Reshaping a minibinder for an ArsR family regulator

A phenylalanine lies amid the helices of this site on an ArsR family DNA-binding transcriptional regulator, with hydrophobic neighbours beside it and charged residues farther out. The starting design, a 65-residue minibinder, laid two helices across that surface. Every structure and every gain or loss in binding described here was computed, and none was checked by experiment.

Target sequence: MTDQLTKVFAALADPTRRDMVARLSVADATVNELAAPYEVSVQAVSKHLKVLEDSGLVTRTREAQRRPVHLEDNVFDLMTKWIERYRQQAEERYQRLDAVLDTMDTDSSAAPATDSPENSRTGA

Starting binder: MRVSRKLKRKILDLAEFFREMAEEIEEQLEAADDDDDDGDELREQLEALKSMADFFTDLAERADS

In silico complex, binder last:
Amino acid sequence: MTDQLTKVFAALADPTRRDMVARLSVADATVNELAAPYEVSVQAVSKHLKVLEDSGLVTRTREAQRRPVHLEDNVFDLMTKWIERYRQQAEERYQRLDAVLDTMDTDSSAAPATDSPENSRTGA
Amino acid sequence: MRVSRKLKRKILDLAEFFREMAEEIEEQLEAADDDDDDGDELREQLEALKSMADFFTDLAERADS
Repeated sequence: MTDQLTKVFAALADPTRRDMVARLSVADATVNELAAPYEVSVQAVSKHLKVLEDSGLVTRTREAQRRPVHLEDNVFDLMTKWIERYRQQAEERYQRLDAVLDTMDTDSSAAPATDSPENSRTGA
Repeated sequence: MRVSRKLKRKILDLAEFFREMAEEIEEQLEAADDDDDDGDELREQLEALKSMADFFTDLAERADS
């Protein structure tokens, strides 16, 4: 799995970021516009947007004094092409699945909380 | 920004992909039966895969509204 795909799946592991992506799929929005309907702080939305932007799922542009956030279509195309290869190489999908699940399971910076990391080499 | 019909189909394909992976984990749980302690990890993976499948399904539905 590519490094970008790892970041994409990690970004989508959070339900708030998933909701933001769903909102952006309907219309572009600024940080303030994303925060307003949920009465979530602009700071919280900005942190989530940075993760989404770092993964390539969104971009920000400058439109005069606005900075709208755009959902990137090409990332979905990248994911779809990966799936096509996955279906042809079923044996390798265990390795790819583990990578996806690891990225979704990153409590990130606080991850030492995993008492049992469970890369079981003997359990199968 | 609105999602095109082609993008909607790609998002639905992503939803099916995660659902197929979830089905594979379910089969492993059934094959492992009650004899295997690794079932807890498989159940956590199953929940994560189902959540992702549900997300892409919802995303595709919103894209068409």

All mutations were in the binder, and the residues they contacted belong to the target. Each mutant was built from and compared with the reference, the best design up to that point.

The first mutant was Lys10Val/Phe18His. In the binder's first helix, Lys10 formed a salt bridge with target Asp77, and Phe18 rested against target Phe9. The pair was predicted to diminish binding sharply, and no reliable bound arrangement emerged. Losing the charge pair, making a hydrophobic contact more polar, or both could have been responsible.

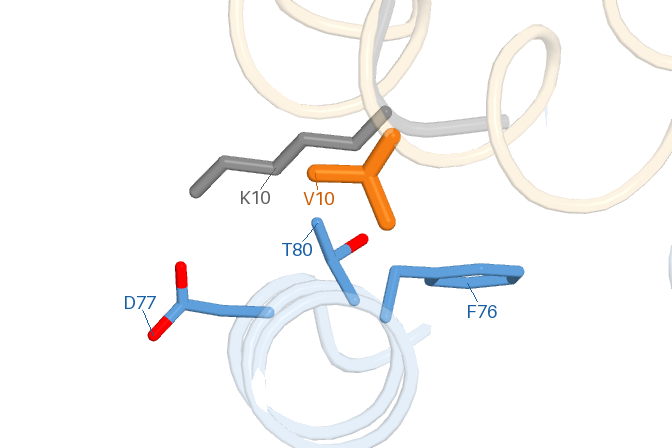
Lys10Val overlaid on the reference pose near target Phe76, Asp77 and Thr80, with the old side chain gray, the new one orange and target residues blue. Here and below, any dashes link polar atoms that lie close in one sampled model; the text goes by what most predictions agree on, which may be fewer bonds.

Glu16Tyr replaced a residue that only grazed target Arg87. The modelled interface was essentially unchanged, and the reference stayed. Tyrosine made equally little contact, suggesting a peripheral position.

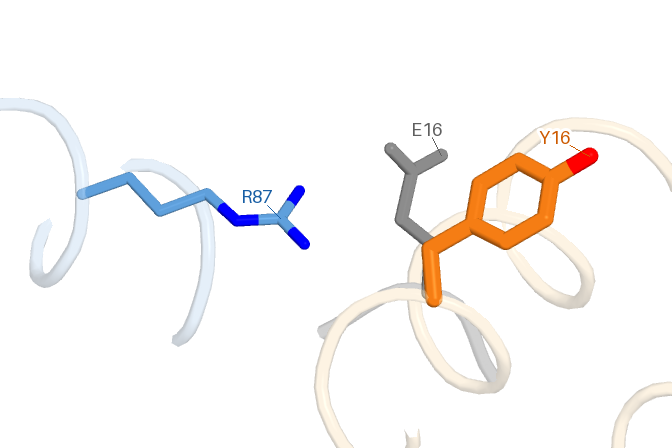
Glu16Tyr beside target Arg87.

Leu59Ser/Arg62Met altered the second helix, where Leu59 touched target Val21, Ala22, Ser25 and Phe76, and Arg62 paired with target Asp19. The modelled interaction became far weaker, with no dependable pose. The mutant gave up both hydrophobic bulk and a salt bridge, and their costs could not be separated.

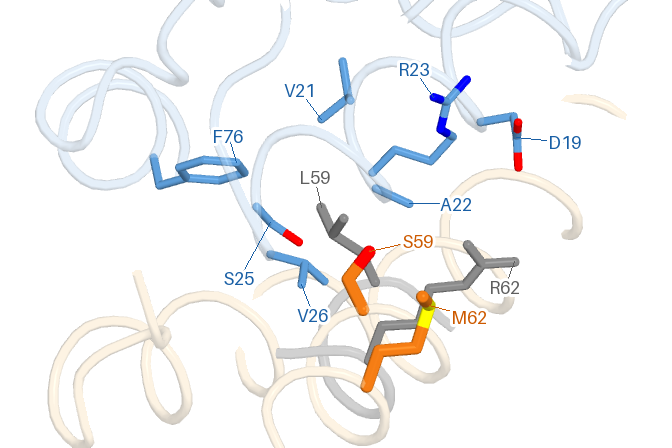
Leu59Ser and Arg62Met near target Asp19, Val21, Ala22, Ser25 and Phe76.

Next came Val3Tyr/Asp13Thr/Glu20Ala/Ala63Met. Val3 touched target Ser25, Asp13 skimmed Thr80 and Arg87, Glu20 formed a salt bridge with Arg87, and Ala63 had no lasting partner. The set was predicted to boost binding and became the reference. Tyr3 and Met63 both lay against target Ser25, while Thr13 and Ala20 stood clear. Added bulk around Ser25 may have outweighed the lost salt bridge.

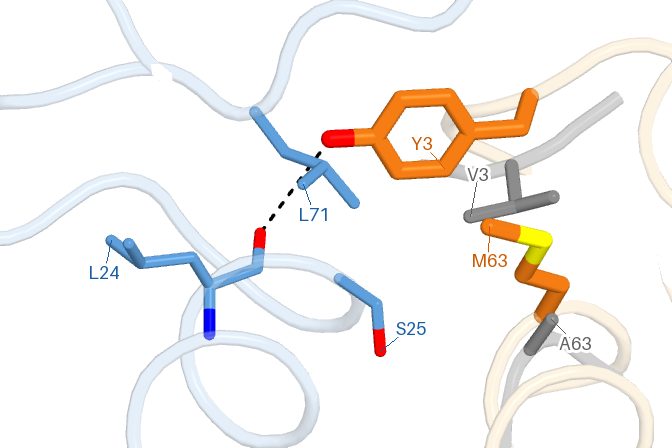
Val3Tyr and Ala63Met near target Leu24, Ser25 and Leu71.

Lys6Arg changed a residue with no persistent target contact. Predicted binding held level, and the mutation was not kept. Arginine preserved the charge and found no partner either.

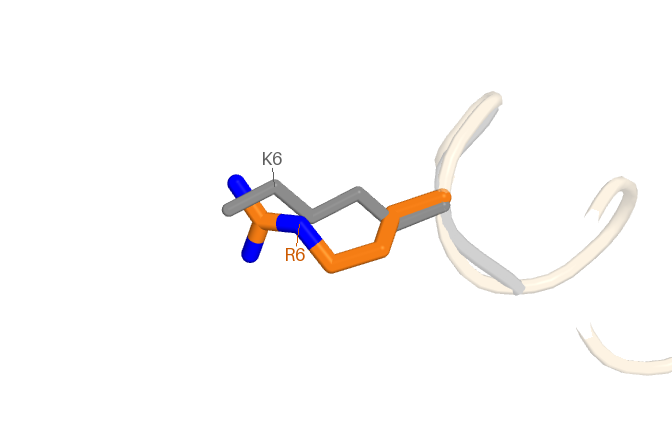
Lys6Arg, with no target residue close enough to draw.

Lys10His/Phe55Asp/Phe56Arg/Leu59Trp involved both helices. Lys10 paired with target Asp77, Phe55 touched Leu12, Arg18 and Val21, Phe56 touched Phe76 and Met79, and Leu59 touched Val21, Ala22 and Phe76. This was expected to hurt badly, and the model settled on no credible complex. Putting charges into a largely hydrophobic patch was probably costly, though the other mutations may have contributed.

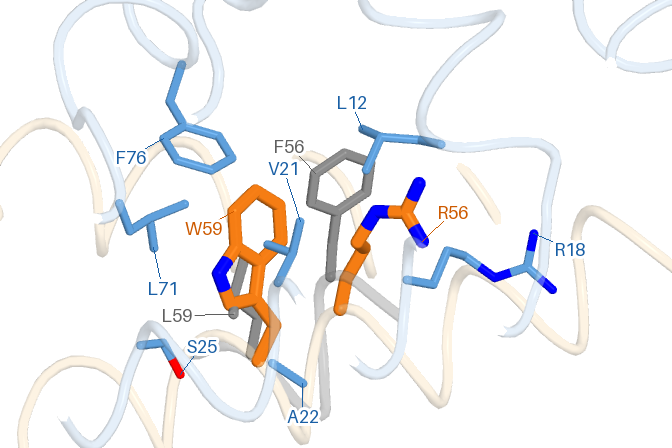
Leu59Trp and Phe56Arg overlaid on the reference pose near target Leu12, Val21, Ala22 and Phe76.

In Ser4Arg/Phe17Ala, the serine had no regular partner, whereas the phenylalanine lay against target Trp82, Ile83 and Tyr86. The modelled interface improved, and both mutations were carried forward. The binder shifted, with Arg4 hydrogen bonding to the backbone of target Leu24 and Ser25 and forming a salt bridge with Asp28. Binder Tyr3 gained hydrogen bonds to target His70 and the Asp73 backbone, while Ala17 still touched Ile83. Removing the ring may have let the helix settle where these polar groups could meet.

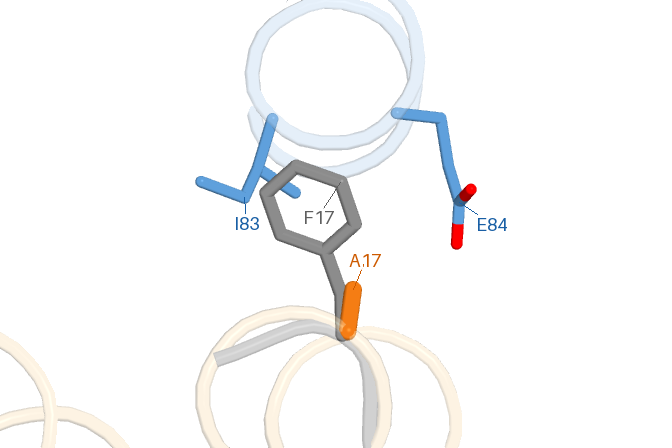
Phe17Ala near target Ile83 and Glu84, with the old binder overlaid on the new pose.

Leu14Met/Gln28Lys changed a leucine touching target Met79 and Thr80 and a glutamine with no stable contact. Binding was predicted to diminish, so the reference stood. Met14 met target Phe76 and Met79, and Lys28 reached Tyr94, but binder Phe56 lost Met79. The longer side chain at 14 may have disturbed the shared packing.

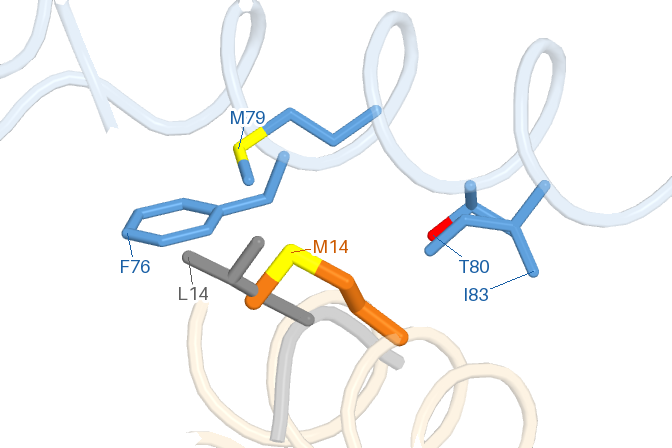
Leu14Met among target Phe76, Met79, Thr80 and Ile83.

Leu7Met/Lys10Asn/Leu59Asn/Arg62Asn followed. Leu7 touched target Leu71, Asp73 and Phe76, Lys10 formed salt bridges with Asp73 and Asp77, Leu59 touched Val21 and Ala22, and Arg62 touched Ala22. The modelled interface deteriorated severely. Asn10 hydrogen bonded to the same aspartates, but Met7 lost Phe76, Asn59 lost Val21, and binder Tyr3 lost its hydrogen bonds. Neutral amides were perhaps poor substitutes for a positive charge and a hydrophobic side chain.

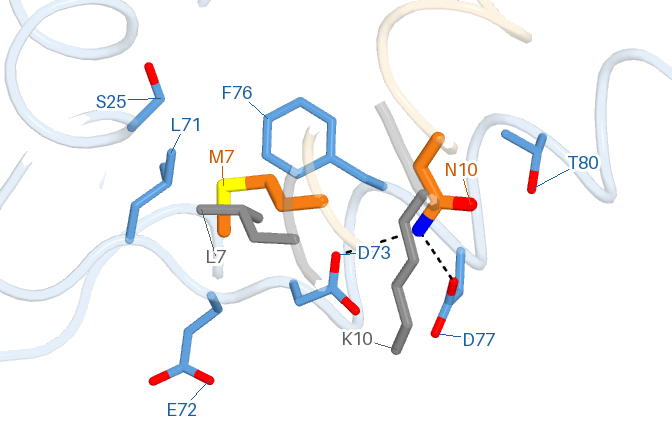
Lys10Asn and Leu7Met near target Leu71, Asp73, Phe76 and Asp77.

Leu14Arg/Glu24Leu replaced the leucine against target Met79 and Thr80 and a glutamate paired with Arg87. A steep fall in binding was predicted, with no trustworthy pose. A long, charged side chain probably fitted poorly at 14, and the salt bridge was sacrificed too.

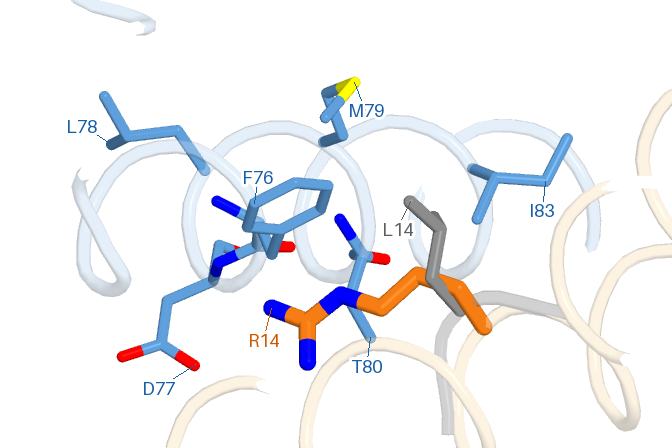
Leu14Arg overlaid on the reference pose near target Phe76, Met79, Thr80 and Ile83.

Met1Ser changed the binder's first residue, which by then had no sustained target contact. It was expected to help and entered the reference. Serine made no such contact either, leaving the gain unexplained.

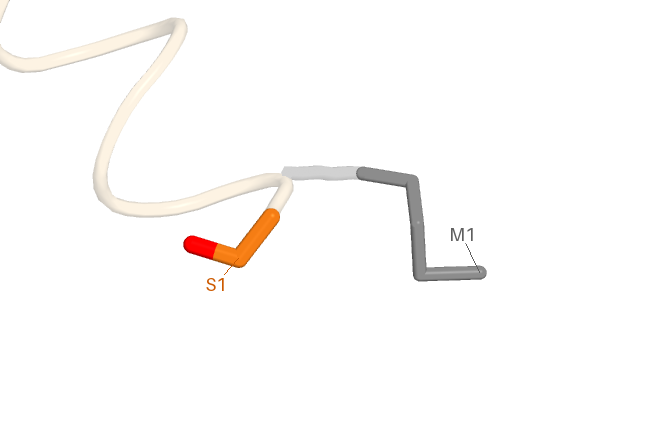
Met1Ser with the old binder overlaid on the new pose and no target residue close enough to draw.

In Ala17Phe/Phe18Lys/Ala20Leu/Leu49Ala, Ala17 had touched target Ile83, Phe18 had touched Phe9 and Ile83, and Ala20 and Leu49 had brushed Arg87 and Ile83, respectively. The modelled interaction grew much weaker. Phe17 regained its former partners, but Lys18 scarcely reached Phe9, positions 20 and 49 lost touch, and binder Tyr3 came away from target His70. The restored ring may have undone the earlier shift, while lysine likely suited the hydrophobic surface poorly.

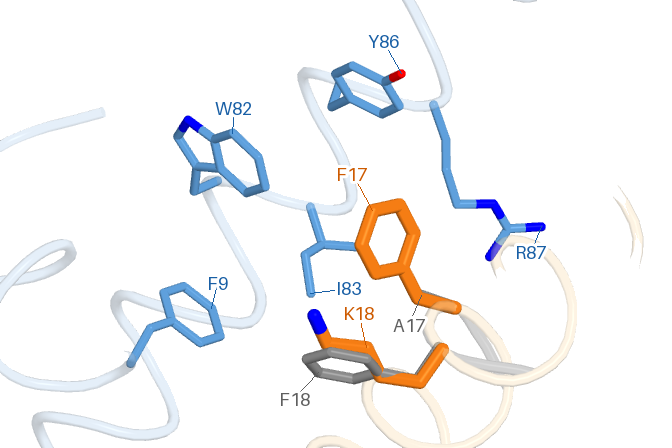
Ala17Phe and Phe18Lys near target Phe9, Trp82, Ile83 and Tyr86, with the old binder overlaid on the new pose.

Leu14Ile swapped in an isomer where leucine now touched target Phe76, Met79 and Thr80. This alone was predicted to diminish binding greatly. Isoleucine kept Phe76 and Met79 and traded Thr80 for Ile83. That modest change hardly explained the drop, although branching close to the backbone may be awkward in a tight space.

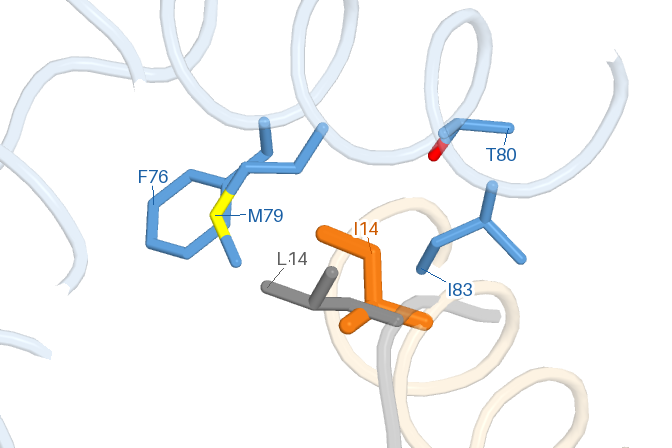
Leu14Ile among target Phe76, Met79, Thr80 and Ile83.

Glu27Arg/Asp38Glu altered residues without consistent target contacts. The modelled interaction got stronger, making this the reference. Neither new residue engaged the target, so the effect was presumably indirect. Binder Gln28 gained a hydrogen bond to the backbone of target Ala90 and contact with Tyr94, while binder Glu24 lost its Arg87 salt bridge.

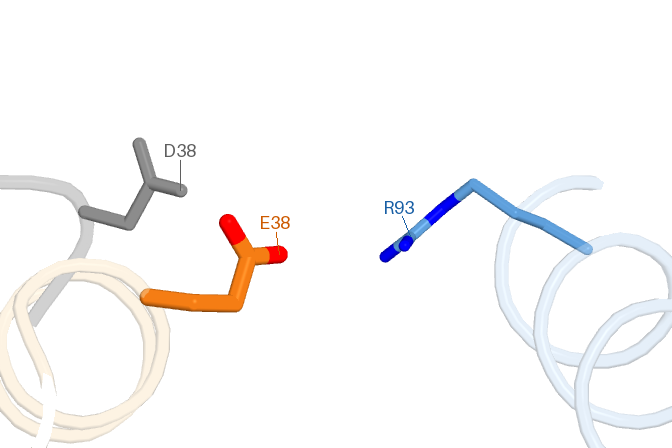
Asp38Glu with target Arg93.

Lys10Arg/Leu14Met revisited the lysine bridging target Asp73 and Asp77 and the leucine against Phe76, Met79 and Thr80. It was expected to hurt greatly and yielded no convincing pose. Preserving charge and hydrophobicity was apparently insufficient, perhaps because both replacements needed more reach or room.

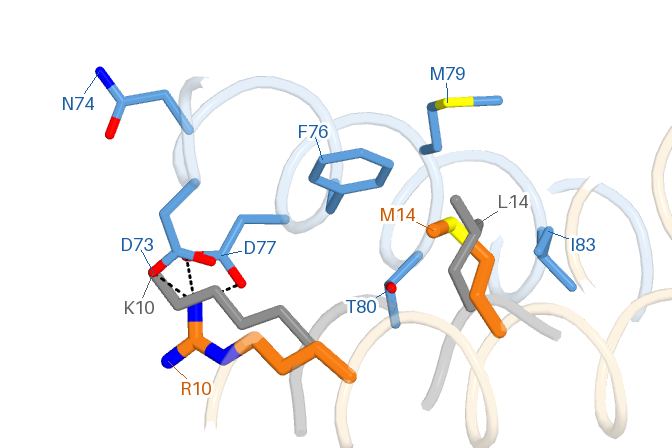
Lys10Arg and Leu14Met near target Asp73, Phe76, Asp77 and Met79.

Met21Leu/Leu59Met exchanged hydrophobic residues, with Met21 lying against target Ile83, Tyr86 and Arg87, and Leu59 against Ala22. Predicted binding barely moved, and the reference remained. Leu21 kept the same partners and Met59 added Val21, Ser25 and Phe76, but contacts elsewhere were lost. Both positions seemed to tolerate a similarly sized hydrophobic residue.

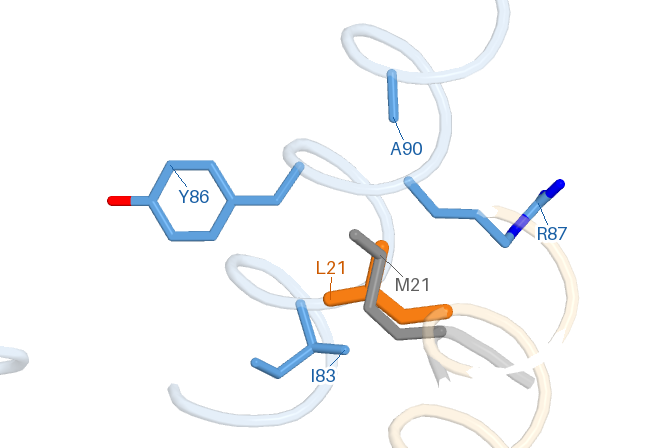
Met21Leu near target Ile83, Tyr86, Arg87 and Ala90.

Leu14Ala/Met21Tyr shrank the residue facing target Phe76, Met79 and Thr80 and enlarged the one facing Ile83, Tyr86 and Arg87. The combination was predicted to boost binding and was adopted. Ala14 kept Phe76 and hydrogen bonded through its backbone to Thr80, while Tyr21 extended to Ala90. Binder Ala17 gained target Thr80 and Ile83, and binder Phe18 gained Met79. A small residue at 14 may have let the helix approach more closely, consistent with the losses seen for bulkier replacements, though tyrosine could share the credit.

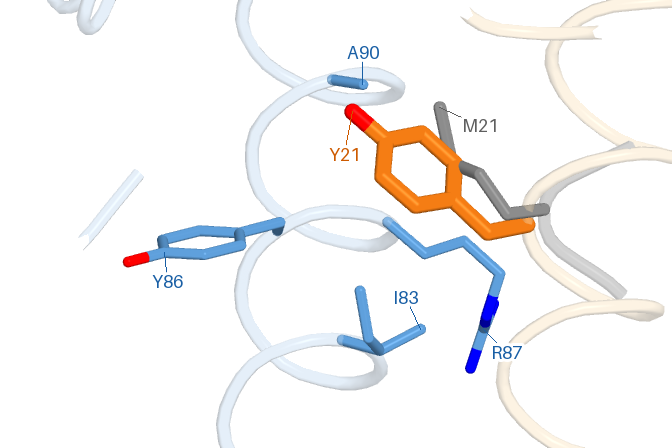
Met21Tyr near target Ile83, Tyr86, Arg87 and Ala90.

Tyr3His/Arg4His/Ala20Lys/Phe56Leu came next. Tyr3 hydrogen bonded to target His70 and the Leu71 and Asp73 backbone, and Arg4 held Asp28 and the Leu24 and Ser25 backbone. Ala20 grazed Arg87, and Phe56 touched Leu12, Phe76 and Met79. The modelled interface deteriorated, and the set was dropped. Both histidines made only faint contact, probably lacking the reach, while Lys20 brought positive charge near Arg87 and Leu56 lost Leu12.

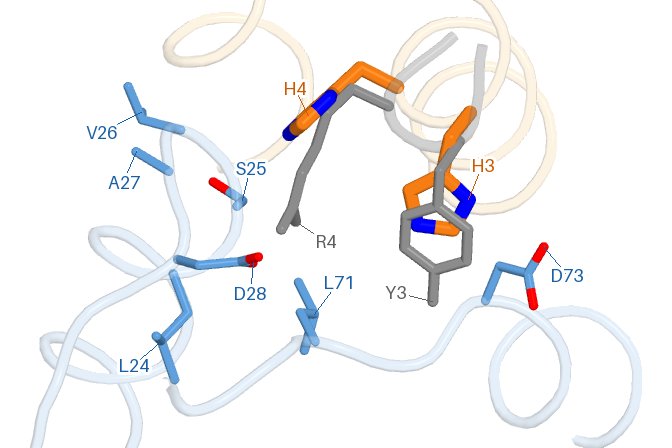
Arg4His and Tyr3His near target Leu24, Ser25, Asp28, Leu71 and Asp73.

In Lys6Pro/Glu24Asp/Met52Tyr/Phe56Trp, Lys6 had paired with target Asp73, Glu24 had touched Arg87 and Glu91, Met52 had touched Phe9 and Leu12, and Phe56 had touched Leu12, Phe76 and Met79. The modelled interaction became far weaker. The larger rings kept those partners and Asp24 paired with Arg87, but Pro6 lost Asp73 and binder Tyr3 lost His70. Proline may have distorted the start of the helix, and the rings may have crowded the interface.

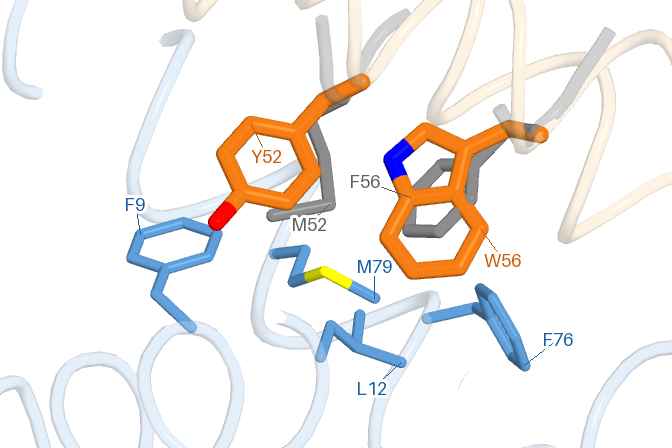
Phe56Trp and Met52Tyr near target Phe9, Leu12, Phe76 and Met79.

The best design overall was thus the reference established by Leu14Ala/Met21Tyr. It had a confidently modelled interface and was predicted to bind far better than the starting design.

Final binder: SRYRRKLKRKILTAAEAFRAYAEEIERQLEAADDDDDEGDELREQLEALKSMADFFTDLAERMDS

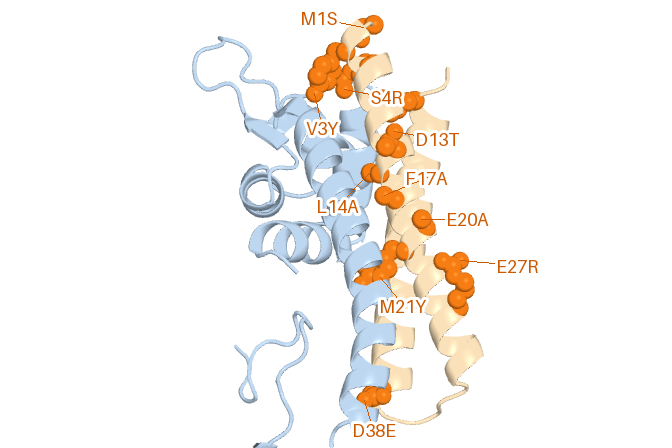
The final complex, with the target pale blue, the binder pale orange and side chains that differ from the start as orange spheres.

For this target, the predictions favor a hydrophobic centre: binder Leu7, Ile11 and Phe56 around target Phe76, with binder Phe18, Met52 and Phe55 covering the Phe9 and Leu12 patch, and leucine or methionine at 59. They favor alanine at 14 and 17, where the helix passes target Thr80, and tyrosine at 21 toward Tyr86. At the rim, they favor Tyr3 and Arg4 reaching target His70, Asp28 and nearby backbone, and lysines at 6 and 10 facing the target's aspartates. Most of these preferences were inferred from combined mutations. The predictions argue against charged or small polar residues in the hydrophobic centre, long or beta-branched side chains at 14, replacing Lys10, and proline in the first helix.